Client: The target is a DUF3861 domain-containing protein from Xanthomonadaceae: MANSSHRYRLTVTPIESDGLPCQNRCTLEFEHSCHDDWTRILENVQRLRGFNGDERAALVIGTKLLSGLMLAHRKDQADLFEPLQPALAEFIKGLKQRSTLQGDELR

The starting design is a 72-residue minibinder: SAELERALNRHIDRALDISARLNASDREAEAITERVVAEAAREVPGADPAWLEGLRKKIMIYYYYLNMDAPQ

Co-folded model of the target and the binder:
């Protein structure tokens, strides 16, 4: 595989719990390395209809985190991932096609 | 078989490396995949049509995971 050229620090900070502001809670933080430029992917999906900006970010980041693990563990966790493996790839392909078509319609 | 599984992984890795080195678009990666499948058909003993289709599918699956930012 090509070596990763992107490294991200993902931080999840609780900010509200049961409708009340959440302060002094532990932040979950981890690093993720991958081949992709997530900024470029986010630019490509920015005109995807039916989602707001937070939803598009969640869609891209969630997909990349999951697909990265499925690739990294394709040999030792094959039985866990087998039901999703082709479906996630088709999802990625379809998302790219939908984003292109909806972007072109706005031109 | 263990021999066929090792051959499968070698050809997958070869195709992904070529696509990465060429910064292949999705369409170019499909063409690279067909070339690698044709090579495997000639070179791998026991490579029947079902095995070759599995190879083709896995190359493109992993290509999409690795290259979500690539153009179509």
């Amino acid at each position: 595989m090509a070596n990763s050229s992107h490294r991200y620090r993902l931080t999840v900070t609780p900010i509200e719990s049961d409708g009340l502001p959440c302060q002094n809670r532990c932040t979950l933080e981890f690093e993720h390395s991958c081949h992709d430029d997530w900024t470029r992917i986010l630019e490509n999906v920015q005109r995807l209809r039916g989602f707001n900006g937070d939803e598009r970010a969640a869609l891209v980041i969630g997909t990349k985190l999951l697909s990265g693990l499925m690739l990294a563990h394709r040999k030792d966790q094959a039985d866990l991932f087998e039901p999703l493996q082709p479906a996630l790839a088709e999802f990625i392909k379809g998302l790219k096609q939908r984003s292109t078509l909806q972007g072109d319609e706005l031109r | 078989s263990a021999e066929l599984e090792r051959a499968l992984n070698r050809h997958i890795d070869r195709a992904l490396d070529i696509s990465a080195r060429l910064n292949a678009s999705d369409r170019e990666a499909e063409a690279i995949t067909e070339r690698v499948v044709a090579e495997a058909a000639r070179e791998v003993p026991g490579a029947d049509p079902a095995w070759l289709e599995g190879l083709r599918k896995k190359i493109m699956i992993y290509y999409y995971y690795l290259n979500m930012d690539a153009p179509q």

Where does it sit?

Consultant: The binder's third helix and tail lie along a largely helical site. The target offers nonpolar I41, M70, L71, L88, A89 and I92, among charged residues such as D36, R74, K75 and K96. All structures and outcomes here are computed predictions, untested by experiment. Each trial is compared with the reference, the best design so far.

Client: The first trial is Y65F, in helix 3. The tyrosine touches target S67, M70, L71, L88 and A89, and hydrogen-bonds to the Q85 backbone. Does it give better predicted affinity than the start?

Consultant: Yes, better, and it becomes the reference. F65 gives up that bond and the L71 contact but packs against target Q85 and I92. This mostly nonpolar pocket probably suits a ring with no hydroxyl to bury. Salt bridges also appear from binder D13 and K58 to target K75 and E82, respectively.

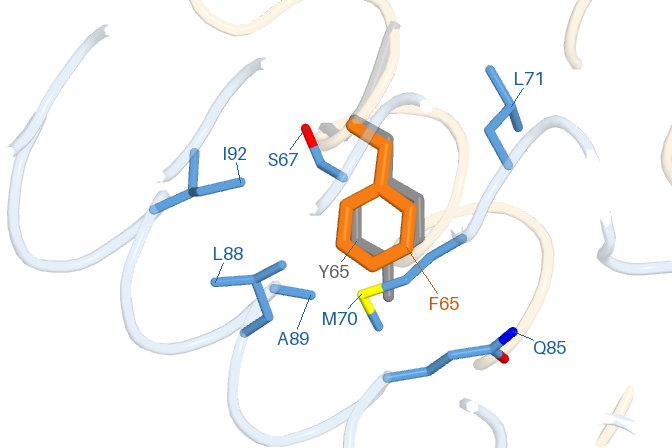
Y65F beside target M70, L88, A89 and I92, with the old side chain gray, the new one orange and target residues blue. Throughout, dashed lines are the polar contacts of just the one model drawn; the text counts only contacts that most of the models share.

Client: Say we make I61S and Y62E in helix 3. I61 rests on target Q85, P86 and A89; Y62 lies against L71 and R74 and hydrogen-bonds to Q85. Gain, loss or no real change in predicted binding?

Consultant: A loss. Of isoleucine's partners, S61 keeps only Q85. E62 forms a salt bridge with target R74 but leaves Q85. The charge pair apparently cannot repay the lost nonpolar surface, though either substitution could be responsible.

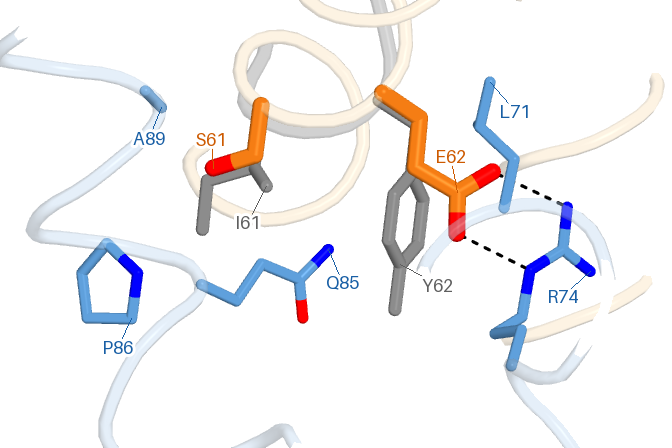
I61S and Y62E with target L71, R74, Q85, P86 and A89.

Client: Next come E39M, at a helix 2 position with no steady target contact, and Y62F, at that same tyrosine. Do they reduce predicted affinity?

Consultant: No, it seems to increase, and both are carried forward. M39 makes no steady contact either. F62 packs on target L71, R74 and Q85 without the hydrogen bond, suggesting that the ring matters more than the hydroxyl. Neither substitution can take the credit alone.

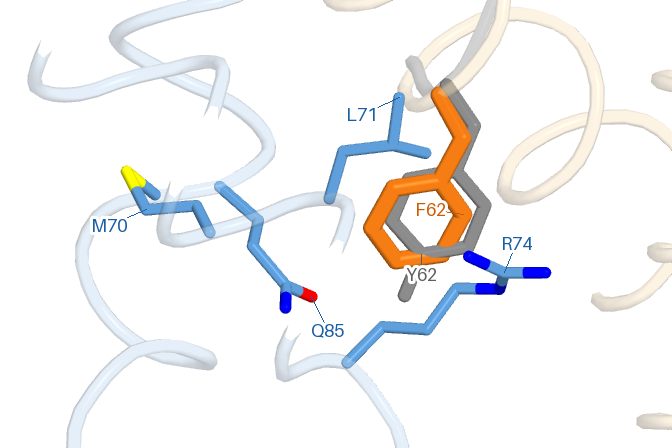
Y62F with target M70, L71, R74 and Q85.

Client: Do F62Y and M68L strengthen modelled binding? F62 has the contacts you just described, and M68, in the tail, nestles among target I41, T63, K64 and I92.

Consultant: No, modelled binding gets much weaker. Y62 regains its bond to target Q85, while L68 loses T63 and I92 and touches K96. Branched leucine may fail to reach where slender methionine does. Earlier references carried Y62, so I suspect M68L, but it is not isolated.

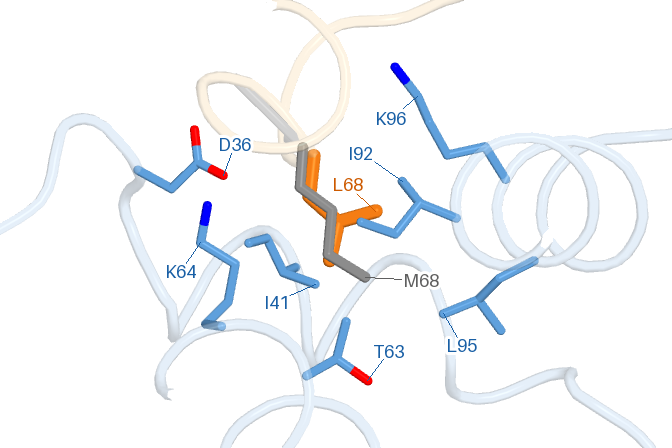
M68L with target I41, T63, K64, I92 and K96.

Client: N9, in helix 1, leans on target K75. Claim: the N9H variant and the reference are predicted to bind about equally. True or false?

Consultant: True, so N9 stays. Histidine leans on the same lysine, and this peripheral contact seems content with either polar side chain.

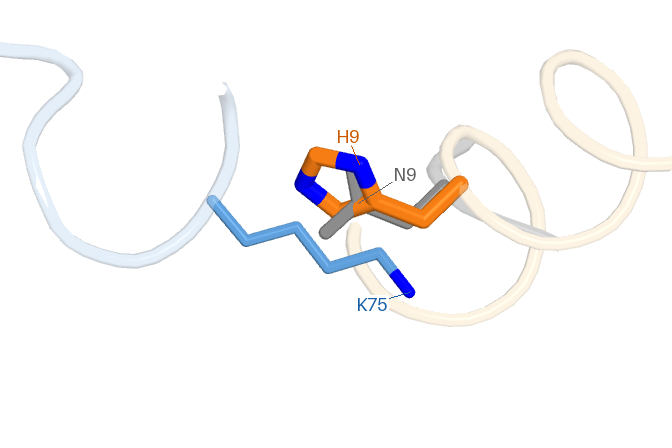
N9H beside target K75.

Client: Also in helix 1, D13 forms salt bridges with target R74 and K75, while R21 only grazes target M1. Do D13L and R21F give better predicted affinity than the reference?

Consultant: No, far poorer. L13 merely brushes target M1 and R74, and F21 has no steady partner. Several binder contacts with target H35 also disappear. Removing an acid from beside a basic patch is the likeliest cause, although R21F may contribute.

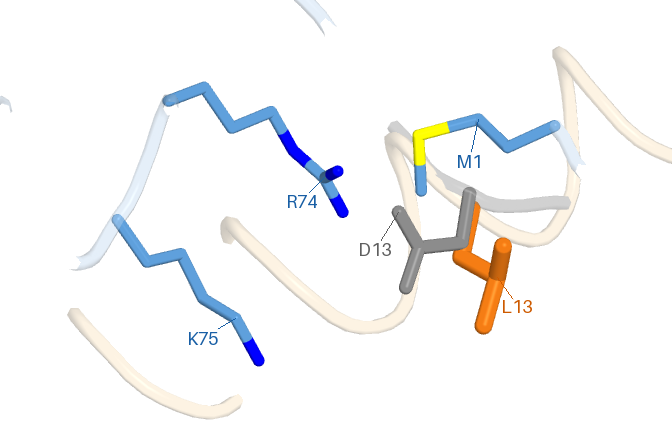
D13L with target M1, R74 and K75.

Client: Say we make I61K alone, replacing the isoleucine on target Q85, P86 and A89. What happens to predicted binding?

Consultant: A large loss. K61 hydrogen-bonds to target Q85 and still touches A89, but leaves P86. Proline and alanine offer a nonpolar surface, which probably favors a hydrophobic cover over a charged one.

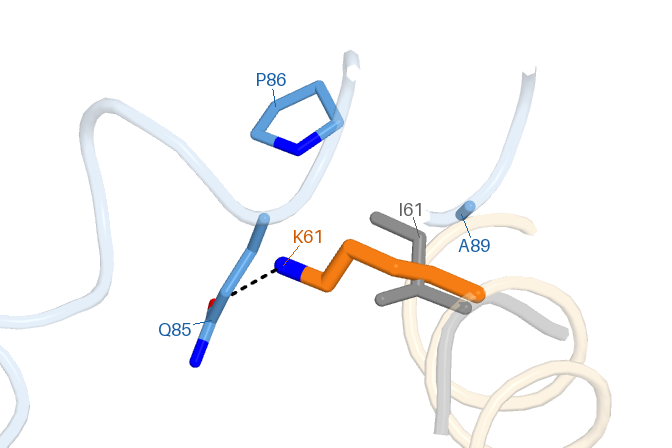
I61K with target Q85, P86 and A89.

Client: Binder N67, just past helix 3, hydrogen-bonds to target H35. Does N67M reduce predicted affinity?

Consultant: No, it seems to increase, making this the new reference. M67 packs against H35 instead, and the backbone bond from binder A20 to H35 goes too. Covering the histidine ring may be worth more than hydrogen bonds that compete with water.

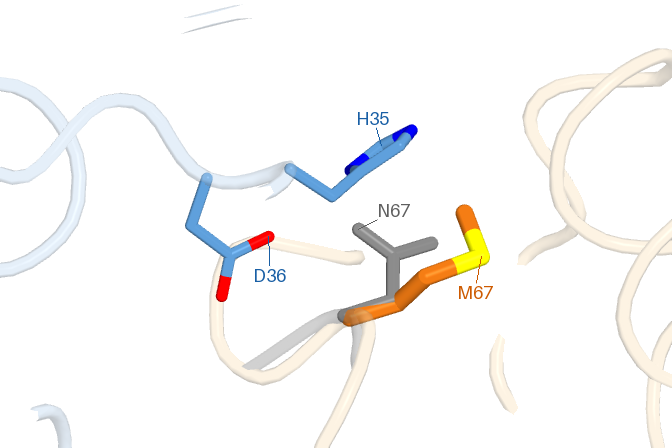
N67M with target H35 and D36.

Client: Do F62R and M68H strengthen modelled binding? They replace the ring on target L71, R74 and Q85, and the methionine reaching I41, T63, K64 and I92.

Consultant: No, it gets much weaker. The variant has no reliably predicted placement, so I cannot describe new contacts. Arginine would bring positive charge near target R74, and histidine would put a polar ring in a largely nonpolar pocket. Either could be harmful.

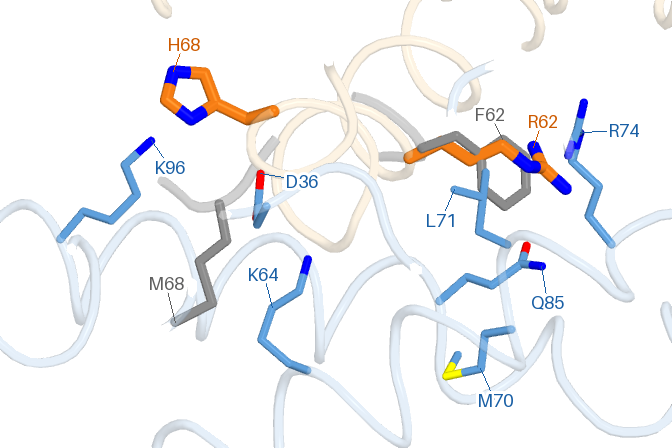
F62R and M68H, laid onto the earlier design's pose, with target D36, K64, L71, R74 and Q85.

Client: F65 fills the pocket around target M70, L88, A89 and I92, and M68 occupies the neighboring one by I41. Claim: a variant with F65M and M68Y is predicted to bind about as well as the reference. True or false?

Consultant: False; it is predicted to bind far worse. M65 loses target A89 and I92. Y68 reaches L95 and hydrogen-bonds to T63, yet binder Y64 slips off target I92. The pockets may want particular shapes, a ring at 65 and a flexible chain at 68, though their effects are entangled here.

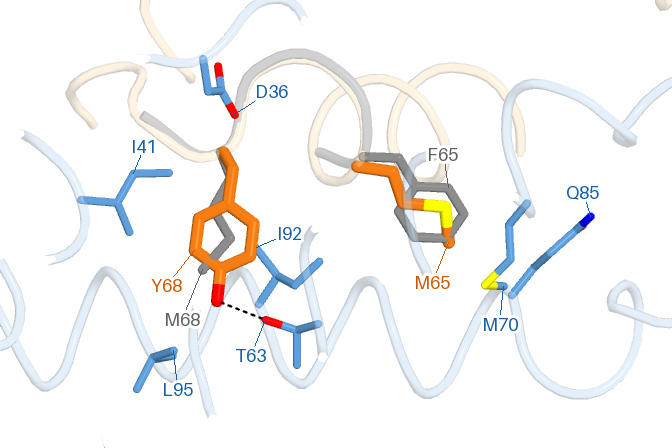
F65M and M68Y with target I41, T63, M70, I92 and L95.

Client: A7, in helix 1, has no steady contact with the target. Does A7I give better predicted affinity?

Consultant: No, about equal, and A7 stays. I7 finds no partner either, so the extra bulk presumably has nothing to act on.

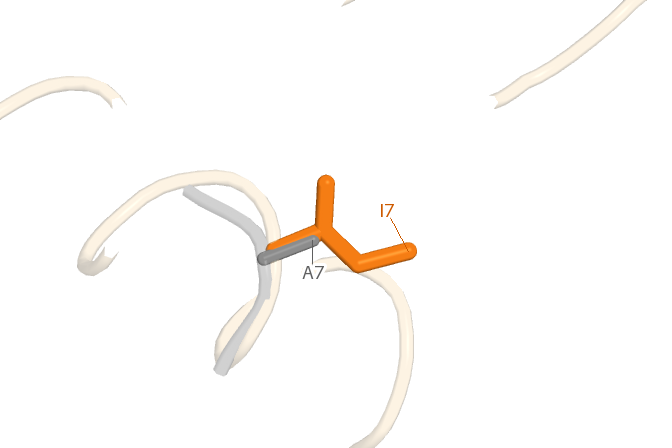
A7I, with no target residue close enough to be drawn.

Client: Say we make L16I and D69W. L16, in helix 1, skims target L71 and R74. D69, in the tail, sits near the like-charged target D36, packs on R40 and I41, and hydrogen-bonds with D36, D37 and R40 through backbone atoms. Predicted gain, loss or no real change?

Consultant: A large loss. I16 just brushes target M1. W69 reaches N44 but gives up the bonds to D37 and R40. Farther along, binder A70 loses target K96, and binder Q72 loses Q97 and T100. The bulky ring may dislodge the tail, outweighing any relief of charge repulsion, but L16I could share the blame.

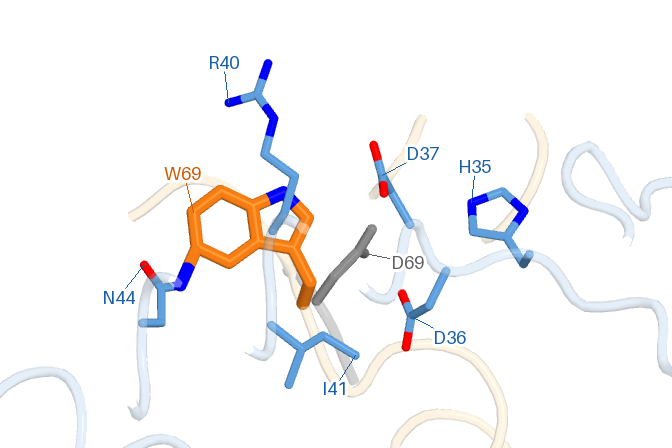
D69W with target D36, D37, R40, I41 and N44.

Client: A31, in helix 2, has no steady target contact, and F62 lies on target L71, R74 and Q85. Do A31R and F62Y reduce predicted affinity?

Consultant: No, it seems steady, and neither is kept. R31 gains no partner, while Y62 retains the packing and restores the bond to target Q85. Either ring appears acceptable. That points more firmly to M68L in the earlier loss, and leaves the gain from E39M with Y62F unexplained by contacts.

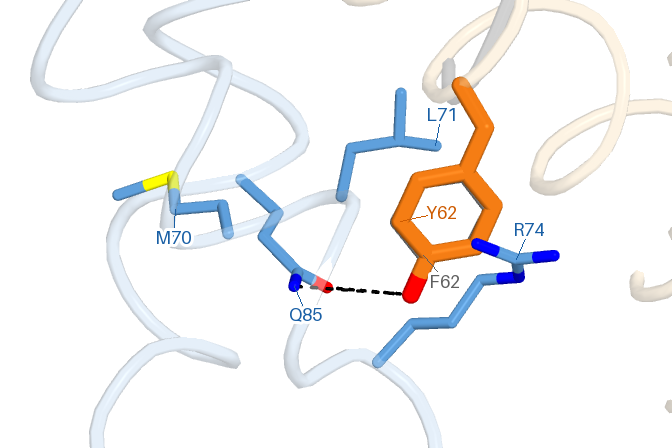
F62Y with target M70, L71, R74 and Q85.

Client: D26, in helix 2, forms a salt bridge with target K96. Does D26F strengthen modelled binding?

Consultant: No, it gets much weaker. F26 has no steady contact, and binder Q72 loses its hold on target Q97 and T100. Since this substitution comes alone, the charge pair looks important, perhaps also for steadying the end of the tail.

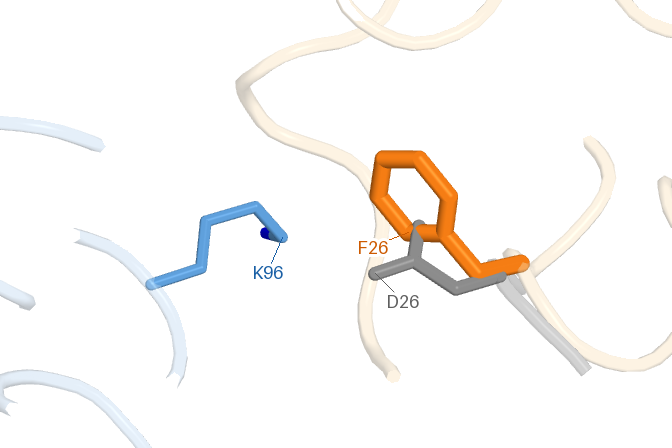
D26F with target K96.

Client: Back to I61, on target Q85, P86 and A89. Claim: the I61F variant and the reference have about equal predicted affinity. True or false?

Consultant: True, so I61 stays. Phenylalanine covers the same residues, while binder F65 loses target L71. The patch seems to accept a larger hydrophobic side chain without rewarding it.

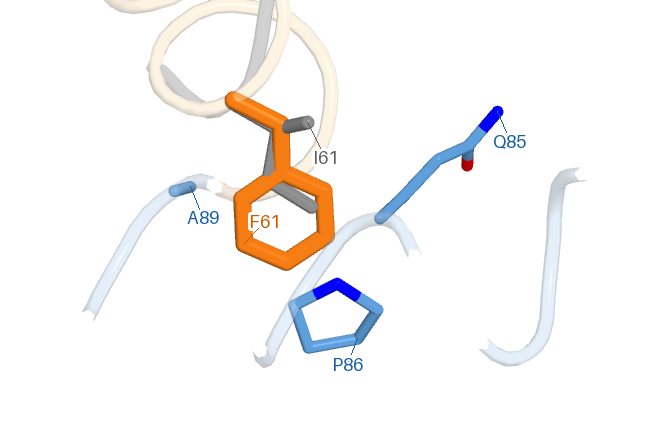
I61F with target Q85, P86 and A89.

Client: Do L16F and I61V give better predicted affinity? L16 makes only glancing contact with target L71 and R74, and I61 covers that same patch.

Consultant: No, poorer. F16 packs on target L71, but the shorter V61 misses P86. Serine and lysine at 61 also missed that proline in weaker designs, so covering it probably matters, though L16F may play a part.

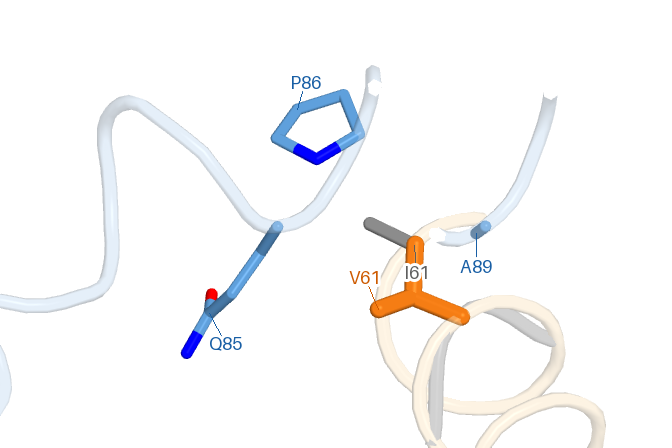
I61V with target Q85, P86 and A89.

Client: Which design comes out best overall?

Consultant: The one carrying E39M, Y62F, Y65F and N67M. It is predicted to bind far better than the start, with a confidently modelled interface.

Its sequence is: SAELERALNRHIDRALDISARLNASDREAEAITERVVAMAAREVPGADPAWLEGLRKKIMIFYYFLMMDAPQ

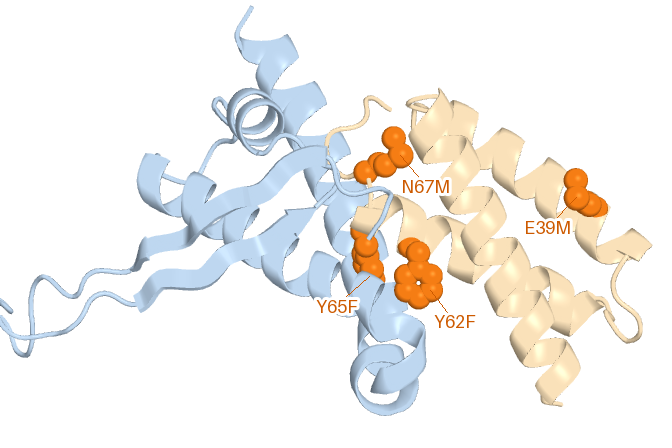
The whole final complex, with the target pale blue, the binder pale orange and side chains that differ from the start as orange spheres.

Client: So what does this target want from a binder?

Consultant: The predictions favor a hydrophobic center built on helix 3 and the tail. That means phenylalanine at binder 65, in the pocket by target M70, L88 and I92; an aromatic ring at 62, against L71 and R74; and isoleucine or phenylalanine at 61, covering P86. Methionine is favored at 67, against target H35, and apparently at 68, toward I41 and T63.

Around that center, they favor binder D26 opposite target K96 and, on evidence from paired substitutions, D13 opposite R74 and K75, and a compact D69 in the tail. Binder positions 7, 9 and 31 offer little with the residues tried. The predictions argue against trading those acids for hydrophobic residues, shortening 61, putting charge at 61 or 62, or giving 68 a branched or ring-shaped side chain.